The target was the self-protective colicin-like immunity protein from Nocardiopsaceae, or possibly one domain of it.

Target sequence: MSSAPVAPYVELCRQFVRGGMTASCFESLFLVMYKSEMRELESHYSDMAELFWAVDAYCPDPDIRDSSDLDEEQLRSAARGFVEAVQGEV

Starting nanobody (VHH), numbered sequentially along the chain: QVQLVESGGGSVQAGGSLRLSCAASGQTSSLAVMGWFRQAPGKEREGVAALNPKRGYTYYADSVKGRFTVSLDNAKNTVYLQMNSLKPEDTALYYCAAASEVVYKPSDSSLYDYWGQGTQVTVSA

Folding the sequences together gives this model.
């Protein structure tokens, strides 16, 4: 079908949401992909920006994490929300 | 406890500019995110822009990206929304919002703890 520029990010999020990778792996892969992204993301710029917002705020160490940081469950919530926003509520 | 007071709203012709201000007072050192929302008559409230003060990262809705800029003056605990190239579609009641913990989805109004009273922006054709 169509190969939307965001499709690799949707698949990455799905793997993370269902427990197929660690939050650290998800963060690392997302940042590498996002920082190297040269394609137009069209109508999904704000969805990508919201996901990046969460990835950037994620802190895995509870001893370092403060109120400006997200934990793993909040990061998973952001990833789930991204998939829902891009693919609809269905 | 934090209080937010918006100002700077008004009427302008399409293509014009306005700068909104949101002065925060009270326990402002506890704030992890500040943002702007708007609600037009007959429409749902929507996220416009947000700022994470600690990280400096910003979020913008697709409809305003490139035209609006959110910024922070730490010395005055004041967040600004510079609105350029205004369109009639930007007509709405604009709200300042904030939360004491960072939100995972800056456009989701249910995640914000504190709200201002709103300031009206009207853009005529």
């Amino acid at each position: 079908m169509s190969s939307a520029p965001v499709a690799p990010y949707v698949e990455l999020c799905r793997q993370f949401v269902r427990g197929g990778m660690t939050a650290s792996c998800f963060e690392s892969l997302f940042l590498v992909m996002y920082k190297s992204e040269m394609r137009e993301l069209e109508s999904h710029y704000s969805d990508m920006a919201e996901l990046f917002w969460a990835v950037d705020a994620y802190c895995p160490d509870p001893d370092i994490r403060d109120s400006s940081d997200l934990d793993e469950e909040q990061l998973r919530s952001a990833a789930r929300g991204f998939v829902e926003a891009v693919q609809g509520e269905v | 406890q934090v209080q937010l007071v918006e100002s700077g709203g008004g009427s302008v012709q399409a293509g014009g500019s306005l700068r909104l201000s949101c002065a925060a007072s009270g326990q402002t050192s506890s704030l992890a995110v500040m943002g702007w929302f708007r609600q037009a008559p007959g429409k749902e409230r929507e996220g416009v822009a947000a700022l994470n003060p600690k990280r400096g990262y910003t979020y913008y809705a697709d409809s305003v990206k490139g035209r609006f800029t959110v910024s922070l003056d730490n010395a005055k605990n004041t967040v600004y929304l510079q609105m350029n190239s205004l369109k009639p579609e930007d007509t709405a009641l604009y709200y300042c919002a904030a939360a004491s913990e960072v939100v995972y989805k800056p456009s989701d109004s249910s995640l914000y703890d504190y709200w201002g009273q709103g300031t009206q922006v009207t853009v005529s054709a």

All structures and binding outcomes here were computed predictions, not measurements.

## Mutant 1: Y59S and Y104D

The nanobody substitutions Y59S in CDR2 and Y104D in CDR3 together scored below the starting design, which remained the incumbent. Y59 had rested against the target's S46, E50 and W53, and Y104 against its L70, S77 and A78. The mutant could not be placed reliably on the target. Removing both aromatic rings probably cost packing, and aspartate may have suited this acidic target poorly, but the effects could not be separated.

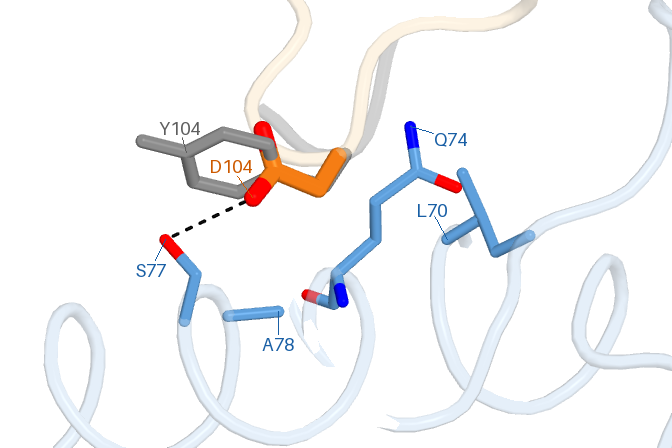
Y104D, with the old side chain in gray, the new one in orange, and target residues L70, Q74, S77 and A78 in blue. Here and below, any dashes link polar atoms that lie close in one sampled model; only those that persist from model to model count as bonds in the text.

## Mutant 2: Y59F

Y59F improved predicted binding and became the incumbent. Phenylalanine kept the tyrosine's contacts with target residues S46, E50 and W53, while the binder's R55 lost a salt bridge to the target's D56. The ring evidently sufficed for packing without its hydroxyl, although the contacts did not explain the gain.

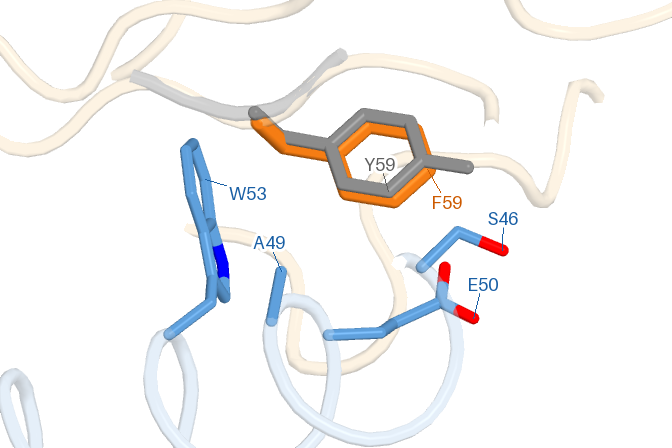
Y59F beside target residues S46, A49, E50 and W53.

## Mutant 3: P106K

P106K in CDR3 was predicted to be severely damaging. The proline had sat against the target's E50 and W53, and with lysine no dependable complex emerged. A positive charge near a glutamate might look attractive, but the long side chain may not have fitted so close to the tryptophan.

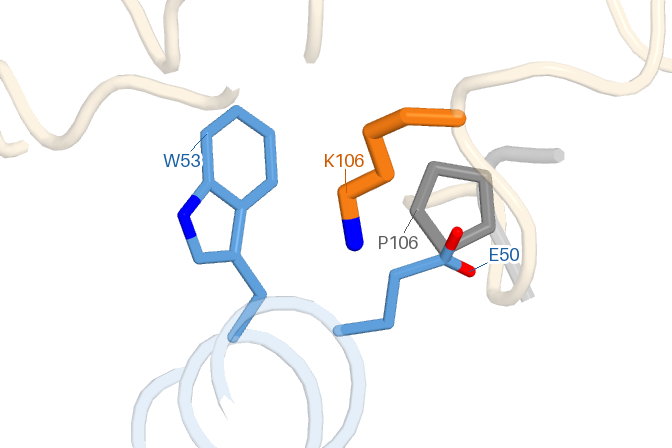
P106K with target residues E50 and W53.

## Mutant 4: V33F

With V33F in CDR1, the design ranked far lower than the incumbent. Valine had touched the target's W53, whereas the mutant's binding mode was uncertain. A compact hydrophobic group probably filled the available space already, leaving little room for a phenyl ring.

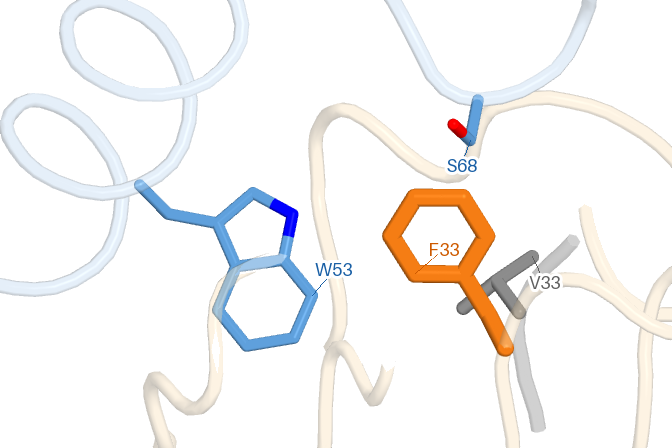
V33F near target residues W53 and S68.

## Mutant 5: Y57I

Y57I in CDR2 scored above the incumbent and was carried forward with Y59F. Tyrosine had contacted the target's F52 and W53 and hydrogen-bonded to its A49 backbone. Isoleucine gave up that bond, kept both aromatic neighbors and added contact with the target's D56. Its branched, nonpolar shape may have fitted well enough to outweigh both the missing bond and a lost salt bridge between binder K54 and target D69.

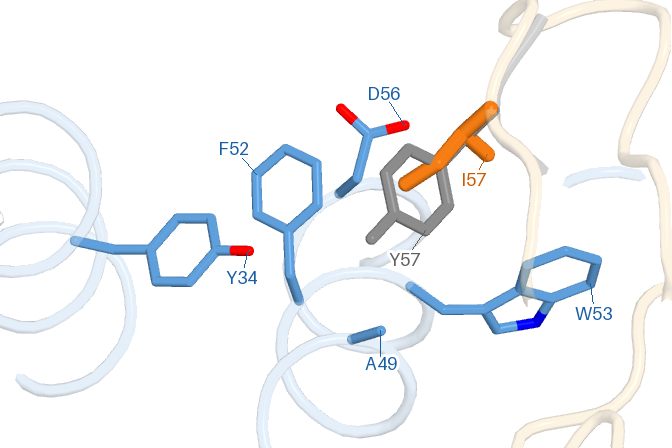
Y57I among target residues Y34, A49, F52, W53 and D56.

## Mutant 6: Y104H

Y104H lowered predicted affinity. Histidine met the same target residues as tyrosine, namely L70, Q74, S77 and A78, so no lost partner accounted for the decline. The smaller, more polar ring may have covered the leucine and alanine less effectively.

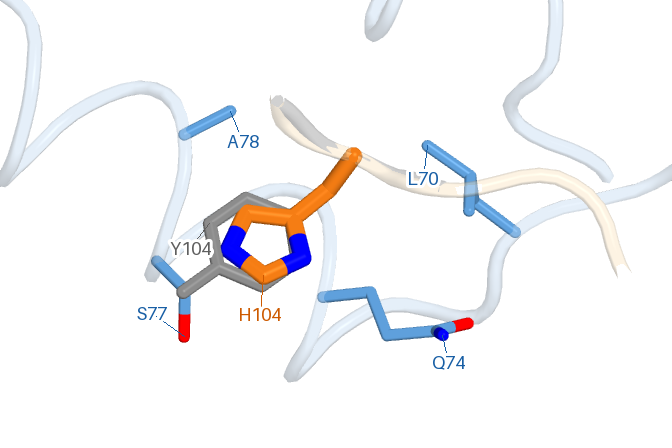
Y104H with target residues L70, Q74, S77 and A78.

## Mutant 7: K105I and P106K

Combining K105I with P106K greatly reduced predicted binding. Both original residues had contacted the target's E50, with the proline also reaching W53, and the mutant had no trustworthy placement. Since P106K had been highly unfavorable alone, it could have explained this result too. K105I did not rescue it, and its own effect remained unknown.

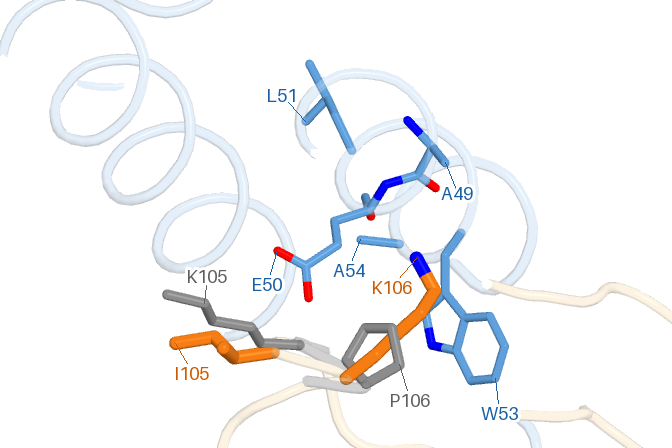
K105I and P106K laid onto the earlier design's pose, near target residues A49, E50, L51, W53 and A54.

## Mutant 8: A50K and R55F

The CDR2 pair A50K and R55F scored far below the incumbent. A50 had lain against the target's W53, while R55 had leaned on its D56 and hydrogen-bonded to that residue's backbone. The new contacts could not be assigned with confidence. Lysine may have crowded the tryptophan, and phenylalanine offered neither charge nor a side-chain hydrogen bond to an acidic patch, so either could have been responsible.

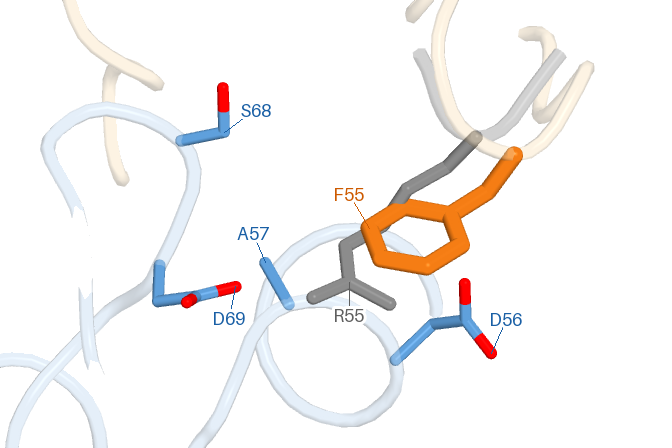
R55F beside target residues D56, A57, S68 and D69.

## Mutant 9: L51G and R55V

L51G with R55V was predicted to be highly damaging, and no convincing bound arrangement was found. The binder's L51 had only grazed the target's W53, so glycine may have acted indirectly by loosening the support for CDR2. Valine, meanwhile, could not reproduce arginine's side-chain hydrogen bond to the target's D56 backbone. Neither explanation was tested alone.

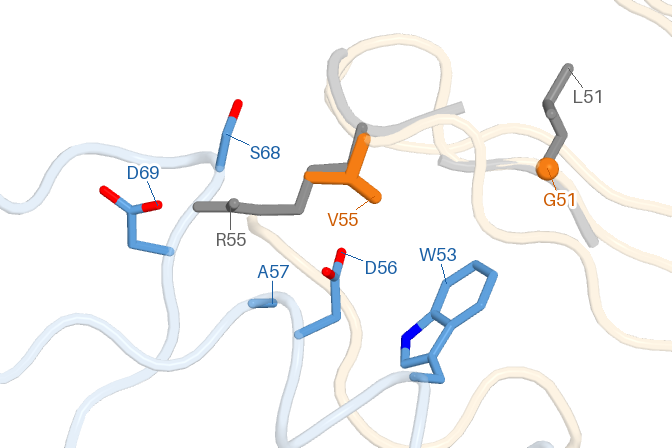
L51G and R55V superimposed on the earlier design's pose, with target residues W53, D56, A57, S68 and D69.

## Mutant 10: Y104P

Y104P ranked lower than the incumbent. Where tyrosine had spanned the target's L70, Q74, S77 and A78, proline reached only L70. Its short ring, which closes back onto the backbone, left the target helix carrying the other residues untouched, a plausible cause of the decline.

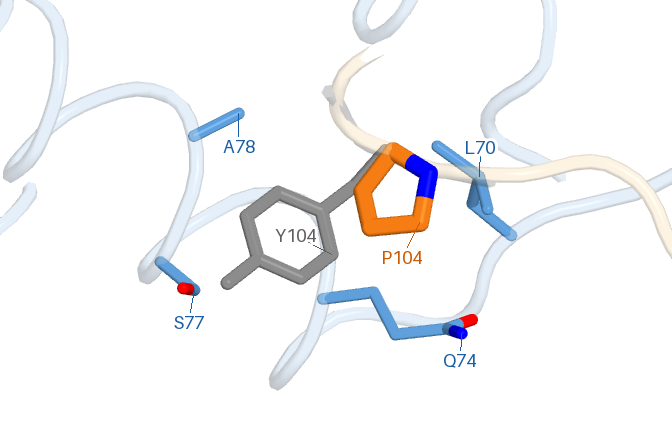
Y104P alongside target residues L70, Q74, S77 and A78.

## Mutant 11: A50W

After A50W, predicted affinity was much lower. Tryptophan contacted the target's W53 as alanine had, and the binder's F59 even gained contact with the target's A49. The contacts alone therefore did not explain the loss. Most likely the bulky indole was hard to accommodate in a space suited to a methyl group.

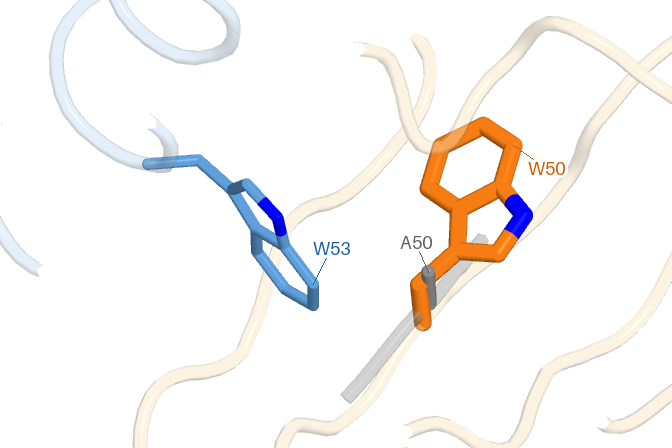
A50W next to the target's W53.

## Mutant 12: A50I and P106H

A50I and P106H together sharply reduced predicted binding. Alanine and proline had both bordered the target's W53, with proline also touching E50, but the mutant gave no reliable complex. Both replacements added bulk around the same tryptophan, which suggested crowding without showing which mattered more.

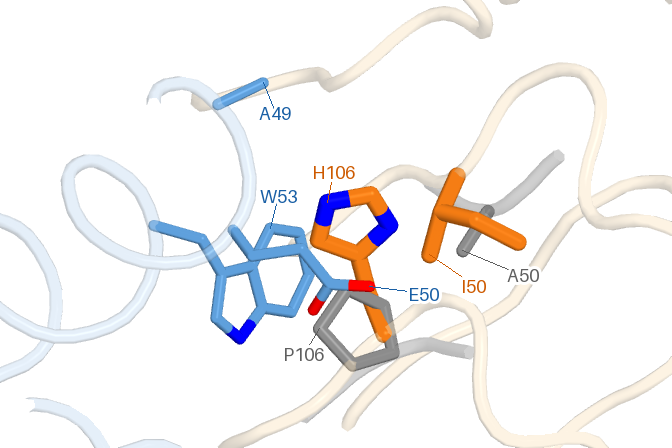
A50I and P106H with target residues A49, E50 and W53.

## Mutant 13: R55H and V102R

The mutant carrying R55H and V102R scored below the incumbent. Histidine traded arginine's contacts with target D56 for packing against A57 and a hydrogen bond to D69. In CDR3, R102 kept the main-chain hydrogen bond to target S67 and the contacts with D69 and L70, but exchanged S68 for Q74.

The binder's Y104 lost its own contact with that glutamine, although binder A32 and N52 gained contacts with target S68, and K54 with target D66. The rearrangement seemingly fitted the target's loop less well, but neither substitution could be singled out.

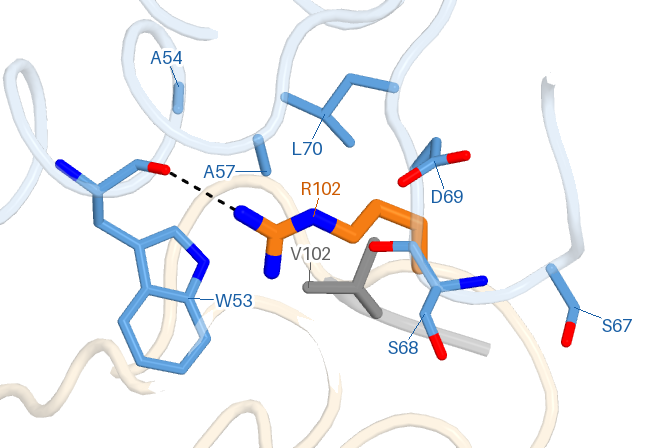
V102R among target residues W53, A54, A57, S67, S68, D69 and L70.

## Mutant 14: V103L and P106W

V103L plus P106W ranked far lower, leaving the bound structure uncertain. V103 had hydrogen-bonded to the target's W53 through its backbone, which leucine could in principle also do. Fitting tryptophan into proline's place against target E50 and W53 seemed the likelier difficulty, though the pairing left this unproven.

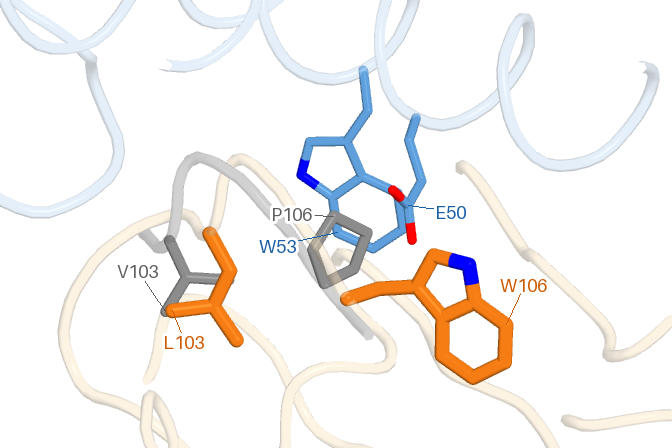
V103L and P106W beside target residues E50 and W53.

## Mutant 15: R55Y

R55Y alone was predicted to be very damaging. Arginine had lain along the target's D56 and bonded to its backbone, while the tyrosine mutant could not be positioned with confidence. A flexible, positive side chain probably suited this aspartate-rich region better than a rigid, neutral ring.

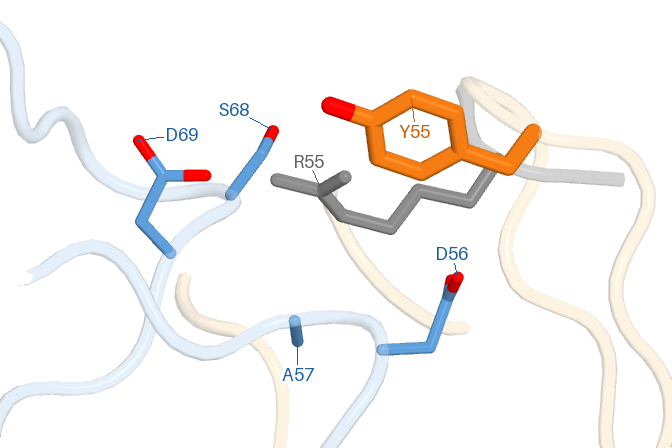
R55Y laid onto the earlier design's pose, near target residues D56, A57, S68 and D69.

## Mutant 16: P106V and S107R

P106V with S107R was predicted to be advantageous, and both joined Y57I and Y59F in the incumbent. Valine preserved the packing against target E50 and W53 and added a backbone hydrogen bond to E50, which proline, lacking an amide hydrogen, cannot donate. Arginine retained serine's backbone bond to E50, formed salt bridges with target D47 and E50, and touched S46.

Elsewhere, the binder's N52 gained a bond to the target's S68 backbone, and F59 swapped target S46 for A49. Binder D62 met target Y45 but lost its bond to the S46 backbone. The freed amide and the added charge could both have contributed to the gain.

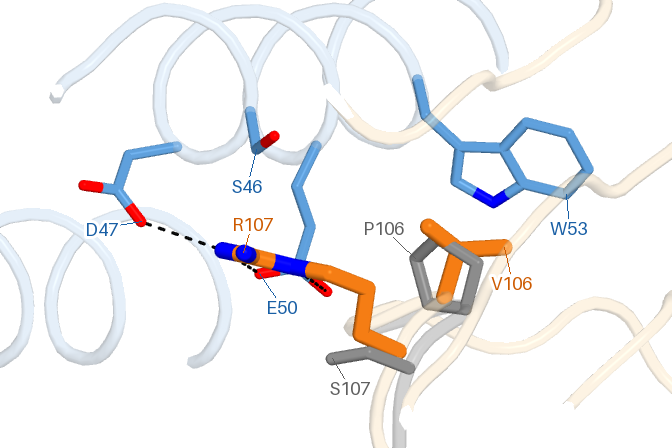
P106V and S107R with target residues S46, D47, E50 and W53.

## Mutant 17: R107H

R107H scored far below the new incumbent. Histidine still hydrogen-bonded to the target's E50 through both backbone and side chain, but the salt bridges to D47 and E50 and the contact with S46 disappeared. Several surrounding contacts also reverted to their earlier pattern. Because V106 was still present, the result suggested that this design relied on arginine's reach and charge, which the shorter, mostly neutral histidine lacked.

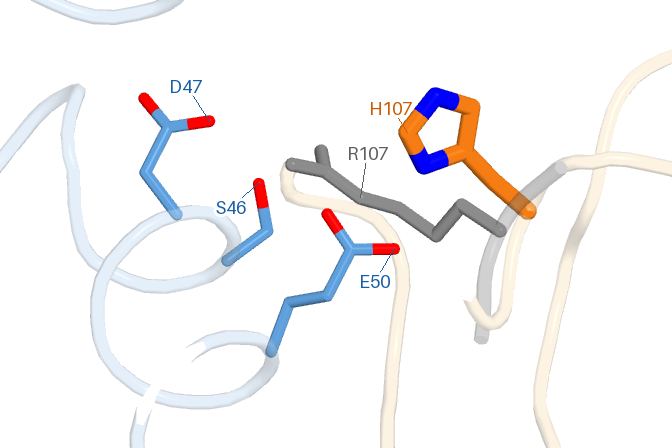
R107H near target residues S46, D47 and E50.

## Mutant 18: F59W and Y104N

F59W and Y104N left predicted binding essentially unchanged, and the incumbent stayed. W59 kept the contacts with target A49, E50 and W53, and added packing against S46 and a hydrogen bond to its backbone. N104 lost target S77 and A78 but held L70 and Q74, bonding to the latter's backbone. A gain at one site may have offset a loss at the other, or both substitutions may have been tolerated.

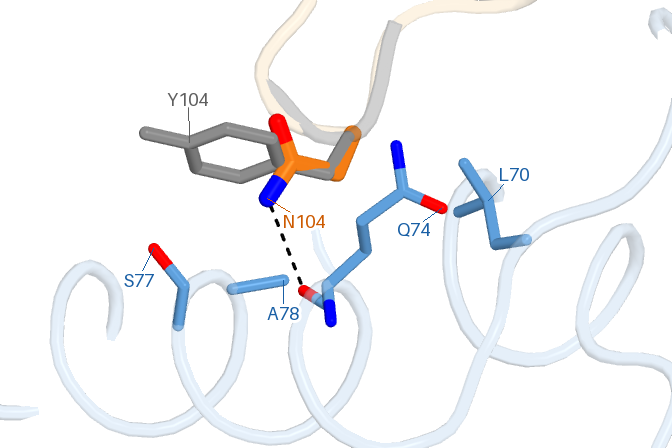
Y104N beside target residues L70, Q74, S77 and A78.

## Mutant 19: V106K

With V106K, predicted affinity was far lower. Valine had nestled against the target's E50 and W53 while bonding to E50 through its backbone, and lysine again yielded no credible complex. Since lysine had now fared badly in place of both proline and valine, its length and charge seemed a better explanation than any need for proline's rigidity.

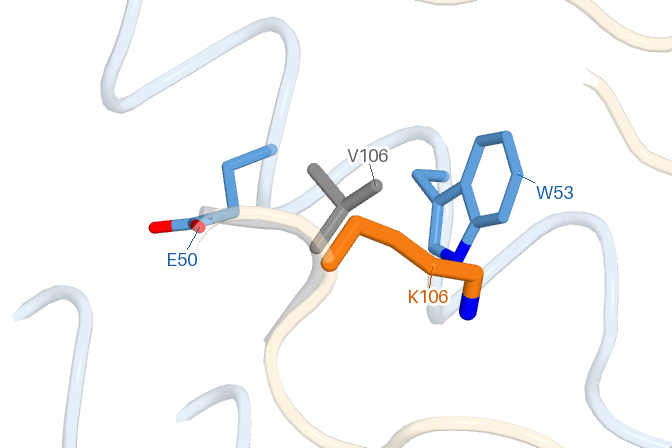
V106K superimposed on the earlier design's pose, with target residues E50 and W53.

## The final design and what the predictions favored

The best design was mutant 16, carrying Y57I, Y59F, P106V and S107R. It ranked far higher than the starting nanobody, and its interface was predicted with moderate confidence.

Final sequence: QVQLVESGGGSVQAGGSLRLSCAASGQTSSLAVMGWFRQAPGKEREGVAALNPKRGITFYADSVKGRFTVSLDNAKNTVYLQMNSLKPEDTALYYCAAASEVVYKVRDSSLYDYWGQGTQVTVSA

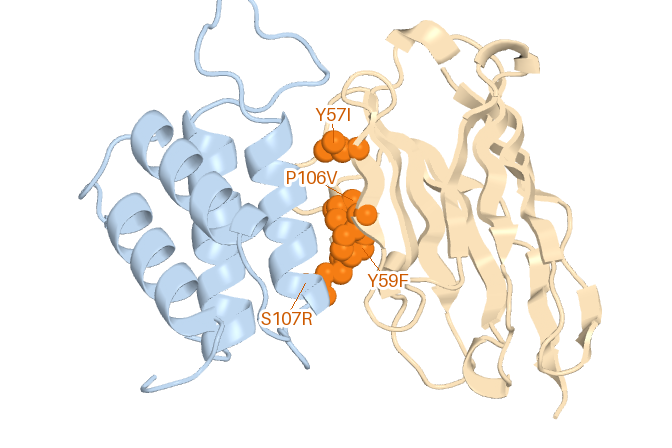
The whole final complex, with the target in pale blue, the binder in pale orange and the side chains changed from the start as orange spheres.

The predictions favored a binder that surrounded the target's W53 with closely fitting, mostly nonpolar side chains. That meant compact residues at binder positions 33, 50 and 106, isoleucine at 57 and an aromatic ring at 59, where phenylalanine outranked tyrosine. The binder's V102 and V103 added backbone hydrogen bonds to target S67 and W53, respectively, and Y104 covered the patch from target L70 to A78.

Around this center, the predictions favored long, positive side chains that could reach the target's carboxylates: binder R107 with D47 and E50, R55 with D69, and K54, which was never varied, with D66. They argued against bulky residues at binder positions 33 and 50, lysine and probably large rings at 106, tyrosine at 55, histidine or proline at 104, and histidine at 107. Even on this acidic target, positive charge appeared useful at the rim of the interface and was best kept out of the tight packing around the target's W53.